The starting design is an antibody Fv that sits on the bacterial LexA repressor mainly through CDR-H3 and the CDR-L2 region. All structures and binding effects described here are predicted by computation, with no input from experimental measurement.

Target sequence: MLRITTRQQEILEFIRNALENFGAPPTRAEIATAFGFASHNAAEEHLRALARKGLITLEPGSARGIRLVEQLGLPLIGSVADRQCRRR

Starting design: VH: QVQLVQSGAEMKKPGSSVKVSCKASGGLFKKNSIDWVRQAPGQGLEWMGGISTESGTPKYAEKFQGRLTITADRATNTAYMELSSLRFEDTAIYYCAREVRLYGNSSTIAYWGQGTLVTVSS VL: DIVMTQSPLSLPVTPGEPASISCRSNQSLVGSNGISYLNWYLQRPGQSPQVLIYFGAIQPPGVPDRFSGSGSGTDFTLKISRVEAEDVGVYYCMQNLEKPFTFGPGTKVDIK

The two are predicted to dock like this:
């Protein structure tokens, strides 16, 4: 089962929303701004973590080279976990 | 690409009502709020209210409470505003605007309709 | 209601030169999540407003790179690195931290 953090889910949401609303993924700078990261390198580390989990792919040499695996038409392995941590 | 197409210009008498439509295409109507903003001739922008298209719950600026009704029809991807008891100072261009989400519950106005001129005169 | 001010209210510009517009609120626009609920719009003559910057400094795809937003708390700045003739119009800031959403009075940018 693929586990993602709340922050990872928020970053995926941000990428999906940018694609749906503006037709392009965000840059690392835009991600850093949106999430209050101290540097573009911090945004890059989050993106690489998502890529290692197979949730996105990163295209070298492109400022907006982020692709969601779900939008590539490939079968998704596991679900994006919306952790409703409250059990009642 | 997101488009918001509004109904045409209206000429109204004081004391009457006007209903303006706003049809959204492109993107997901049912996930995004629609807001109404007006602009009197030569003036700035004034938020009037909005509606969550997900819940159907409207919110109104206090100034318009009691005169303004905002509704949405998810079957047709159309939002409406109705402003009653019109006055001369209600002469304005009325814009609908669509919010986009950043993530979670954080959203803001990003797309605007073409505007609907409502002229109130005797 | 949150009061928004802008300065200057009128800004004559020369194409090719930088320009800067200030927006100030009477209370912090930073939400509990650390996001600044401050947005910038351009209304060109005879047109609807269009978004330039949302949430303080985020530039949507498709907006020219010459537009940038900065600031936090109560003080925000929109910068145009090199003004072009198409940048003429009225620039508005808007807060959406709380309802009613409120706009600044606008800054009219014209060619000198």
């Amino acid at each position: 089962m693929l586990r993602i953090t709340t922050r990872q889910q928020e970053i995926l949401e941000f990428i999906r929303n940018a694609l749906e609303n503006f037709g392009a993924p965000p840059t690392r700078a835009e991600i850093a701004t949106a999430f209050g990261f101290a540097s573009h390198n911090a945004a890059e580390e989050h993106l690489r973590a998502l890529a290692r989990k197979g949730l996105i792919t990163l295209e070298p040499g492109s400022a907006r080279g982020i692709r969601l695996v779900e939008q590539l038409g490939l079968p998704l392995i596991g679900s994006v976990a919306d952790r409703q941590c409250r059990r009642r | 690409q997101v488009q918001l197409v509004q109904s045409g210009a209206e000429m109204k008498k004081p004391g009457s009502s006007v209903k303006v439509s706003c049809k959204a295409s492109g993107g997901l109507f049912k996930k995004n709020s629609i807001d109404w903003v007006r602009q009197a001739p030569g003036q700035g922008l004034e938020w009037m209210g909005g509606i969550s298209t997900e819940s159907g719950t409207p919110k109104y600026a206090e100034k318009f409470q009691g005169r303004l009704t905002i509704t949405a029809d998810r079957a047709t991807n159309t939002a409406y505003m109705e402003l009653s008891s019109l006055r001369f100072e209600d002469t304005a261009i009325y814009y609908c605007a669509r919010e986009v989400r950043l993530y979670g519950n954080s959203s803001t106005i990003a797309y605007w309709g073409q505007g609907t001129l409502v002229t109130v005169s005797s | 209601d949150i009061v928004m001010t802008q300065s200057p209210l009128s800004l004559p510009v020369t194409p090719g030169e930088p320009a800067s517009i200030s927006c100030r609120s009477n209370q912090s626009l930073v939400g509990s999540n650390g996001i600044s609920y401050l947005n910038w719009y351009l209304q060109r003559p005879g047109q609807s407003p269009q978004v330039l910057i949302y949430f303080g400094a985020i530039q949507p795809p498709g907006v020219p790179d010459r537009f940038s937003g900065s600031g936090s708390g109560t003080d925000f700045t929109l910068k145009i690195s090199r003004v072009e003739a198409e940048d003429v119009g009225v620039y508005y800031c808007m807060q959406n931290l709380e309802k009613p959403f409120t706009f600044g009075p606008g800054t009219k940018v014209d060619i000198k």

Numbering is sequential along each chain. H: and L: mark the heavy and light chains, and unprefixed residues belong to the target. CDR-H3 lies along the helix carrying E10, E13, F14, N17, N21 and F22, while CDR-L2 reaches E30, T33 and A34 and the loop residues A24 and R64. Each trial is compared with the incumbent, the best design up to that point.

Trial 1. Following L:N33L, the target is predicted to be bound far worse than by the incumbent. This CDR-L1 asparagine has no stable contact with the target, yet the leucine variant cannot be placed reliably. The contacts do not explain the loss.

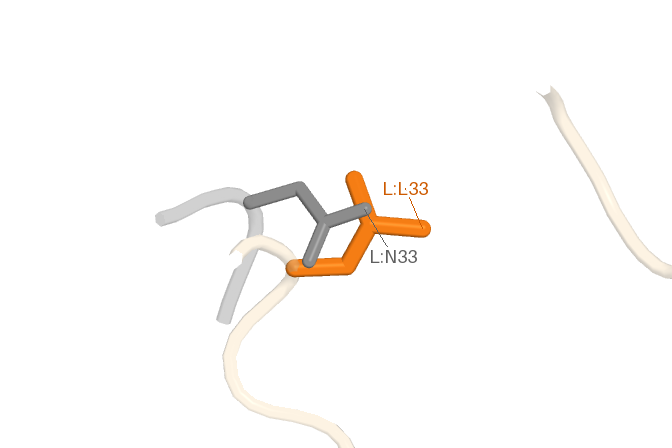
L:N33L, with no target residue near enough to draw; in close-ups the old side chain is gray, the new one orange and target residues blue. In every panel, a dashed line is a polar contact in that particular model; the text follows the consensus of the predictions, so the two can differ.

Trial 2. Taken alone, the H:Y103R variant may well bind less tightly than the incumbent, according to the model. The CDR-H3 tyrosine rests against E10 and F35, whereas the arginine variant has no dependable placement. A flexible, charged side chain probably replaces the flat ring poorly, despite the acidic residues nearby.

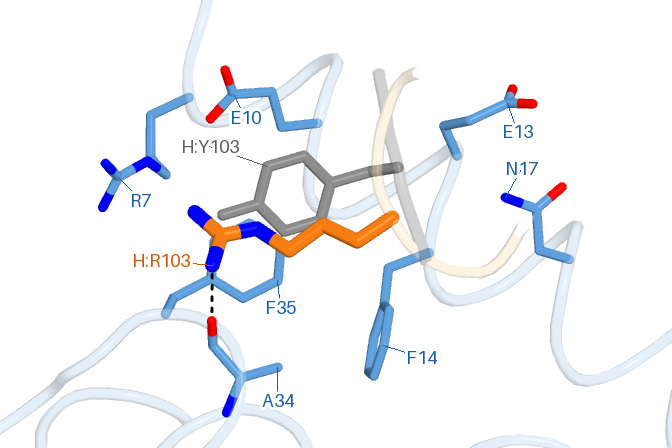
H:Y103R with target R7, E10, E13, F14, N17, A34 and F35.

Trial 3. According to the prediction, the variant with H:L102Y and L:A57V binds far worse than the incumbent. H:L102 in CDR-H3 lies against F14 and hydrogen-bonds to N17 through its backbone, while L:A57 in CDR-L2 only grazes T33. Both replacements add bulk, and the binding mode becomes uncertain. Either could be responsible.

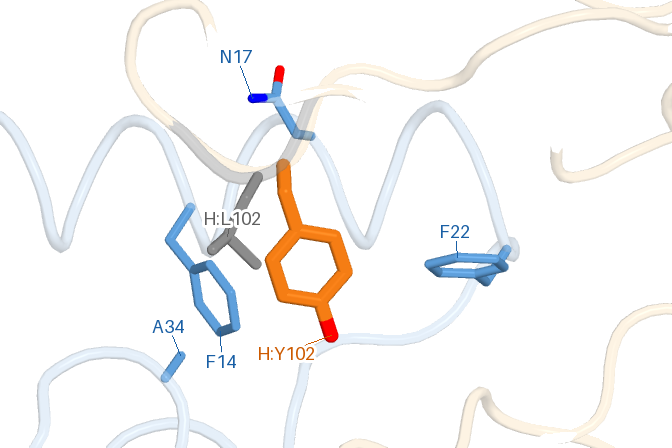
H:L102Y with target F14, N17, F22 and A34.

Trial 4. Following L:Y54V, predicted binding is much weaker than the incumbent's. This framework tyrosine leans on F22, and with valine the model finds no convincing arrangement. The short side chain probably cannot supply the surface that the aromatic ring offers F22.

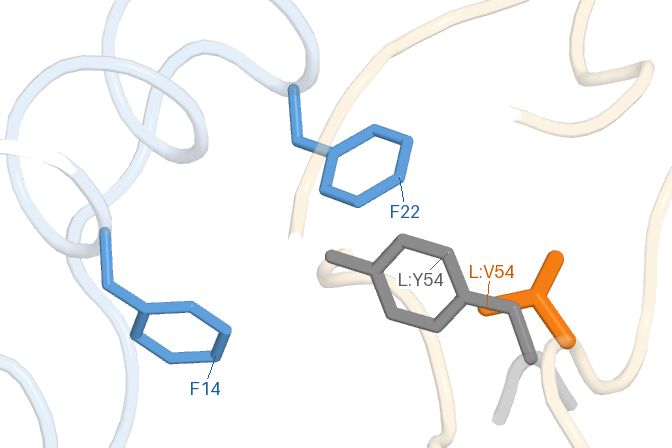
L:Y54V with target F14 and F22.

Trial 5. The variant with L:I58V and L:P61N is expected to bind far less tightly than the incumbent. L:I58 in CDR-L2 covers E30, T33 and A34, and the nearby L:P61 meets F22, A24 and R64. One change trims a nonpolar side chain and the other replaces a rigid ring with a polar amide. The complex is left unresolved, and their effects cannot be separated.

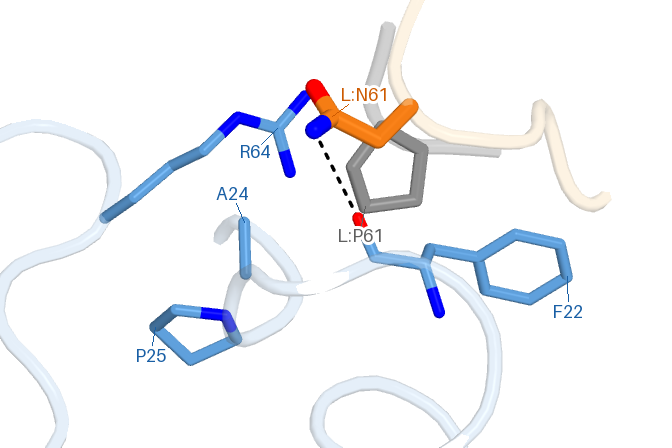
L:P61N with target F22, A24, P25 and R64.

Trial 6. According to the prediction, combining H:Y103F and L:P61S makes binding far worse than the incumbent's. Phenylalanine keeps the ring that faced E10 and F35 but lacks the hydroxyl, while serine removes the proline ring beside F22, A24 and R64. No reliable placement emerges, and neither change can be blamed individually.

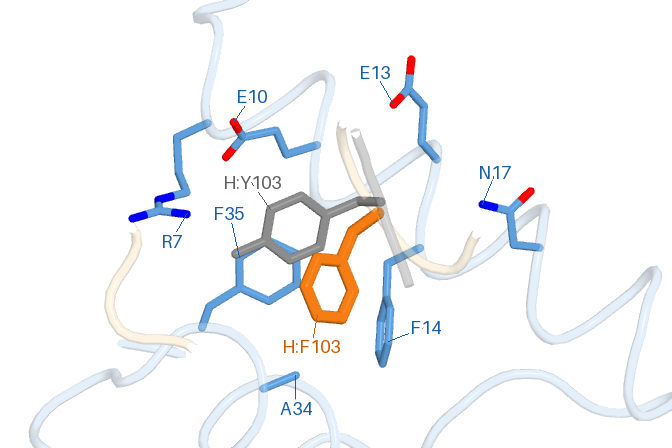
H:Y103F with target R7, E10, E13, F14, N17, A34 and F35.

Trial 7. Following H:A110L, the target is predicted to be bound worse than by the incumbent. Leucine touches F22 from CDR-H3 just as alanine does, but H:Y111 loses its contact with F22 and L:P61 its contact with R64. The larger side chain appears to crowd the site and displace its neighbours.

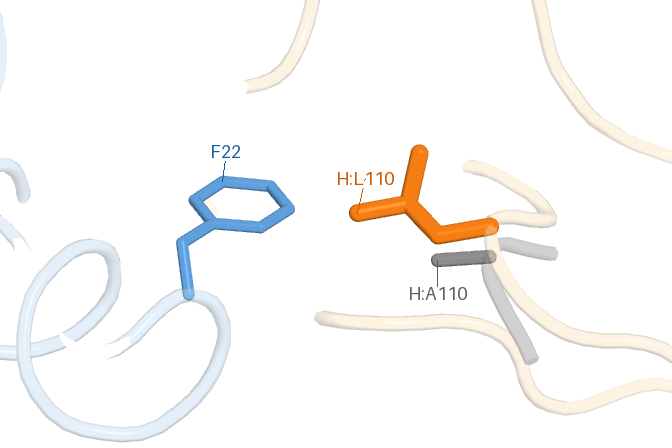
H:A110L with target F22.

Trial 8. The variant with H:L102Y and L:P61G is expected to bind much less tightly than the incumbent. Tyrosine puts a larger ring where leucine met F14. Glycine removes the side chain facing F22, A24 and R64 and may loosen the backbone. The model cannot settle on a complex, and the cause could lie at either position.

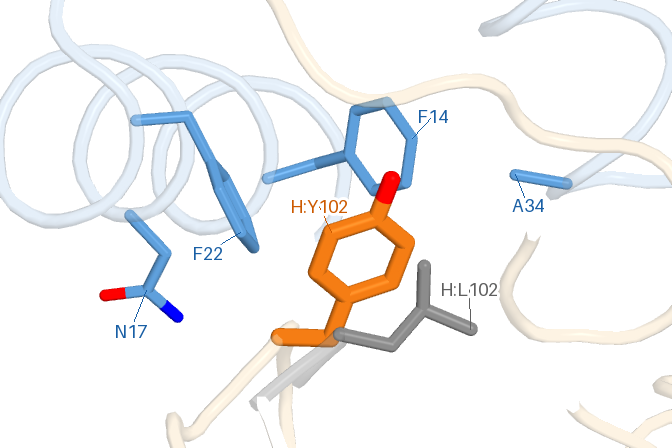
H:L102Y with target F14, N17, F22 and A34.

Trial 9. According to the prediction, the L:A57S variant binds far worse than the incumbent. Alanine only brushes T33, yet adding a hydroxyl leaves the binding mode undefined. So marginal a contact does not account for so large an effect.

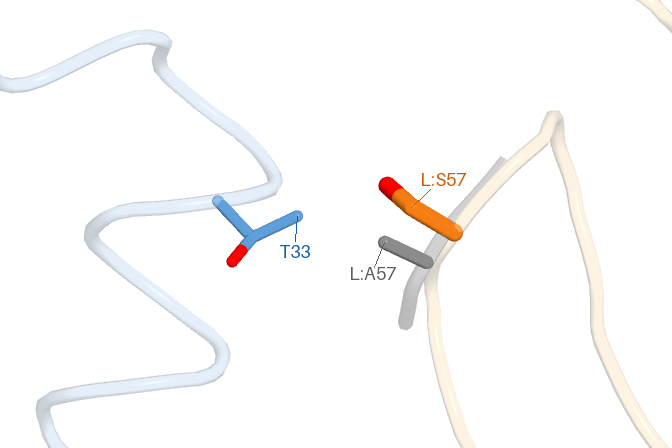
L:A57S with target T33.

Trial 10. Following H:N105G and L:P60F, computed binding falls far below the incumbent's. H:N105 in CDR-H3 has no persistent target contact, whereas L:P60 in CDR-L2 sits against F22. The variant has no trustworthy placement. Crowding by phenylalanine and added loop flexibility from glycine are both plausible causes.

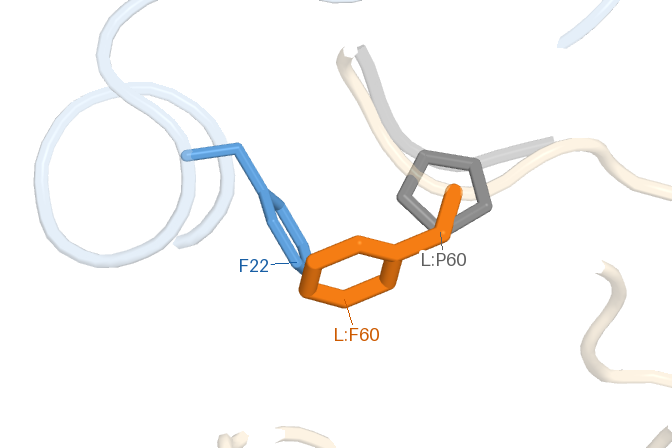
L:P60F with target F22, the variant overlaid on the earlier design's pose.

Trial 11. Taken alone, the H:R101P variant is predicted to bind far more tightly than the incumbent. Arginine's contribution is a backbone hydrogen bond to N17. Proline instead rests against N17, and H:R98 gains a hydrogen bond to N21. The ring may hold CDR-H3 in a shape that suits the helix. This variant becomes the incumbent.

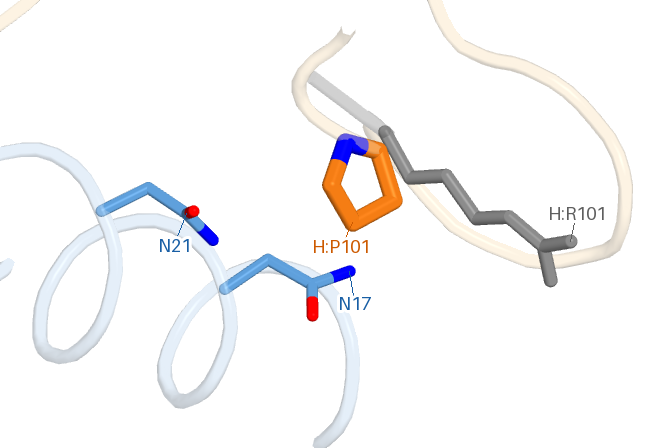
H:R101P with target N17 and N21.

Trial 12. According to the prediction, the variant with H:V100L and H:Y111K binds far worse than the incumbent. In CDR-H3, leucine retains valine's contacts with N21 and F22. Lysine keeps tyrosine's F22 contact and hydrogen bond to the N21 backbone, but no longer lies against N21. H:P101 gains a backbone hydrogen bond to N17, while H:A110 parts from F22. The fit around F22 may suffer, though neither change is isolated.

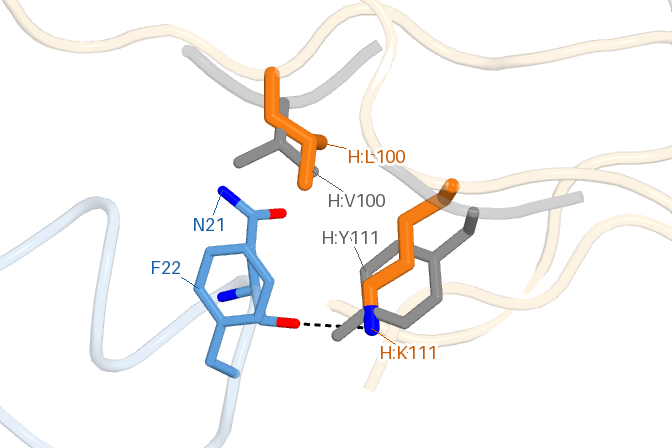
H:Y111K and H:V100L with target N21 and F22.

Trial 13. Following H:N32Y and L:P61L, the target is predicted to be bound far worse than by the incumbent. In CDR-H1, tyrosine hydrogen-bonds to N21, which asparagine scarcely reaches. Leucine keeps proline's contacts with F22 and A24 but loses R64. H:Y103 gains a hydrogen bond to the A34 backbone, whereas H:R98 loses its bond to N21 and H:Y111 its packing there. The new bonds apparently do not compensate for the combined disturbance.

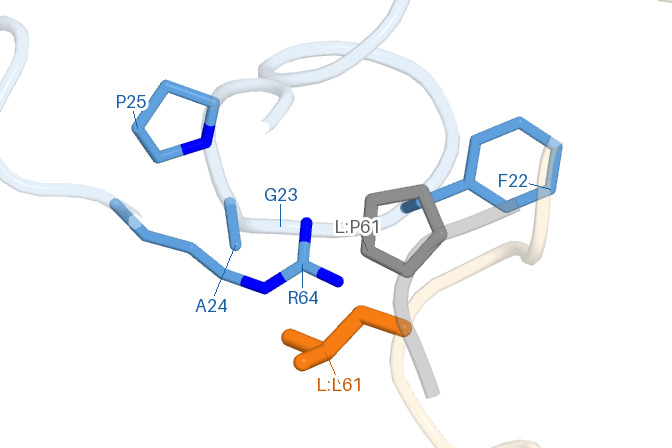
L:P61L with target F22, G23, A24, P25 and R64.

Trial 14. The variant with H:G104P and L:P61K is expected to bind far less tightly than the incumbent. H:G104 in CDR-H3 makes a backbone hydrogen bond to E13, which proline, constrained and lacking an amide hydrogen, could disrupt. Lysine brings positive charge near R64. The complex is poorly defined, and either change may contribute.

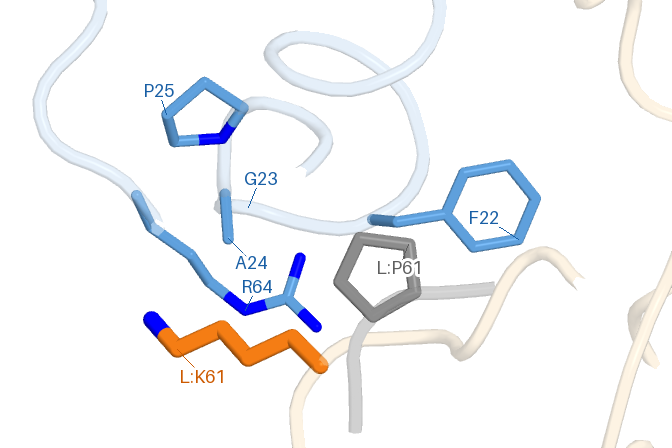
L:P61K with target F22, G23, A24, P25 and R64.

Trial 15. According to the prediction, the variant with L:N33L and L:F101Y binds better than the incumbent. Neither the CDR-L1 nor the CDR-L3 position contacts the target consistently, before or after. However, H:Y103 gains packing against F14 and a hydrogen bond to the A34 backbone, suggesting an indirect effect on CDR-H3. L:N33L alone fared far worse in trial 1, but that design lacked H:R101P, so neither change can take the credit. Both are carried forward.

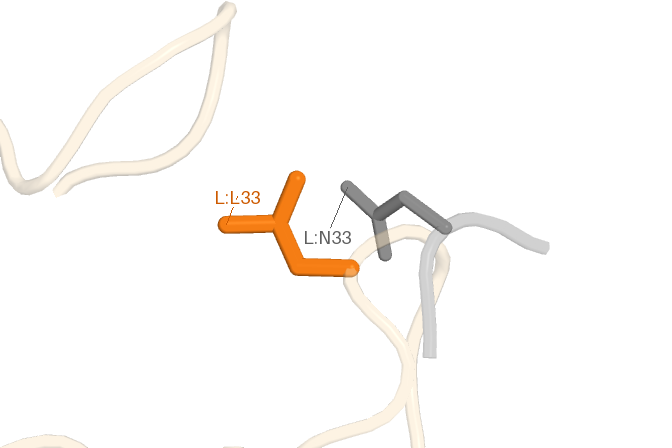
L:N33L, with no target residue near enough to draw.

Trial 16. Following H:L102G, predicted binding is far weaker than the incumbent's. Leucine provides packing against F14 and a backbone hydrogen bond to N17, and without its side chain the model finds no dependable complex. Lost nonpolar surface and a looser loop are likely reasons.

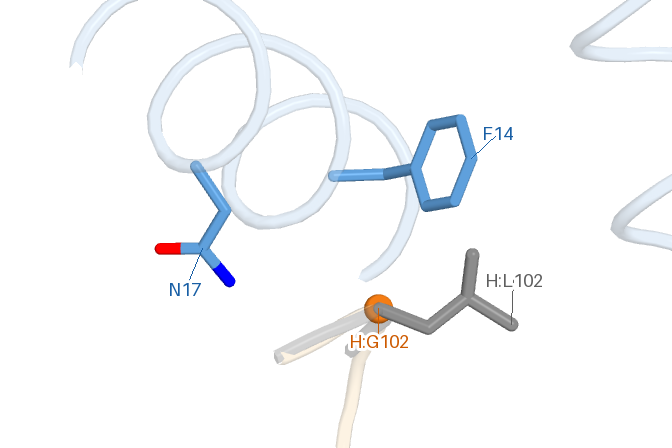
H:L102G with target F14 and N17.

The best design overall comes from trial 15 and carries H:R101P, L:N33L and L:F101Y. It is predicted to bind far better than the starting design, and its interface is modelled with confidence.

Final design: VH: QVQLVQSGAEMKKPGSSVKVSCKASGGLFKKNSIDWVRQAPGQGLEWMGGISTESGTPKYAEKFQGRLTITADRATNTAYMELSSLRFEDTAIYYCAREVPLYGNSSTIAYWGQGTLVTVSS VL: DIVMTQSPLSLPVTPGEPASISCRSNQSLVGSLGISYLNWYLQRPGQSPQVLIYFGAIQPPGVPDRFSGSGSGTDFTLKISRVEAEDVGVYYCMQNLEKPYTFGPGTKVDIK

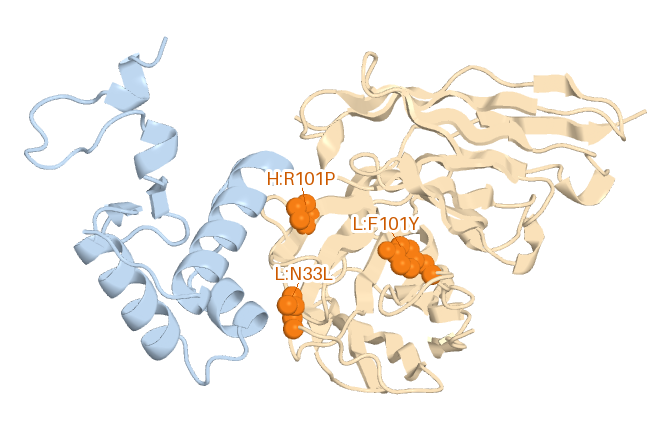
The final complex, with the target pale blue, the binder pale orange and side chains that differ from the start as orange spheres.

For this target, the predictions favor a close-fitting, largely nonpolar enclosure of F22, built from H:V100, H:A110, H:Y111, L:Y54, L:P60 and L:P61. Single changes support keeping H:A110 small and L:Y54 aromatic. Every replacement of L:P61 accompanies a large predicted loss, although always alongside another change.

Along the helix, the predictions favor proline at H:101 against N17, leucine at H:102 against F14, and tyrosine at H:103 reaching E10, E13, F14, A34 and F35. Hydrogen bonds complete the fit: H:R98 to N21, H:Y111 to the N21 backbone, and the backbones of H:L102 and H:G104 to N17 and E13, respectively. Nonpolar L:I58 and L:I35 cover the neighbouring helix around A34.

The predictions disfavor extra bulk beside F22, arginine at H:103, glycine at H:102 and serine at L:57. Positions with little or no target contact also need care, because changing them can shift predicted binding substantially.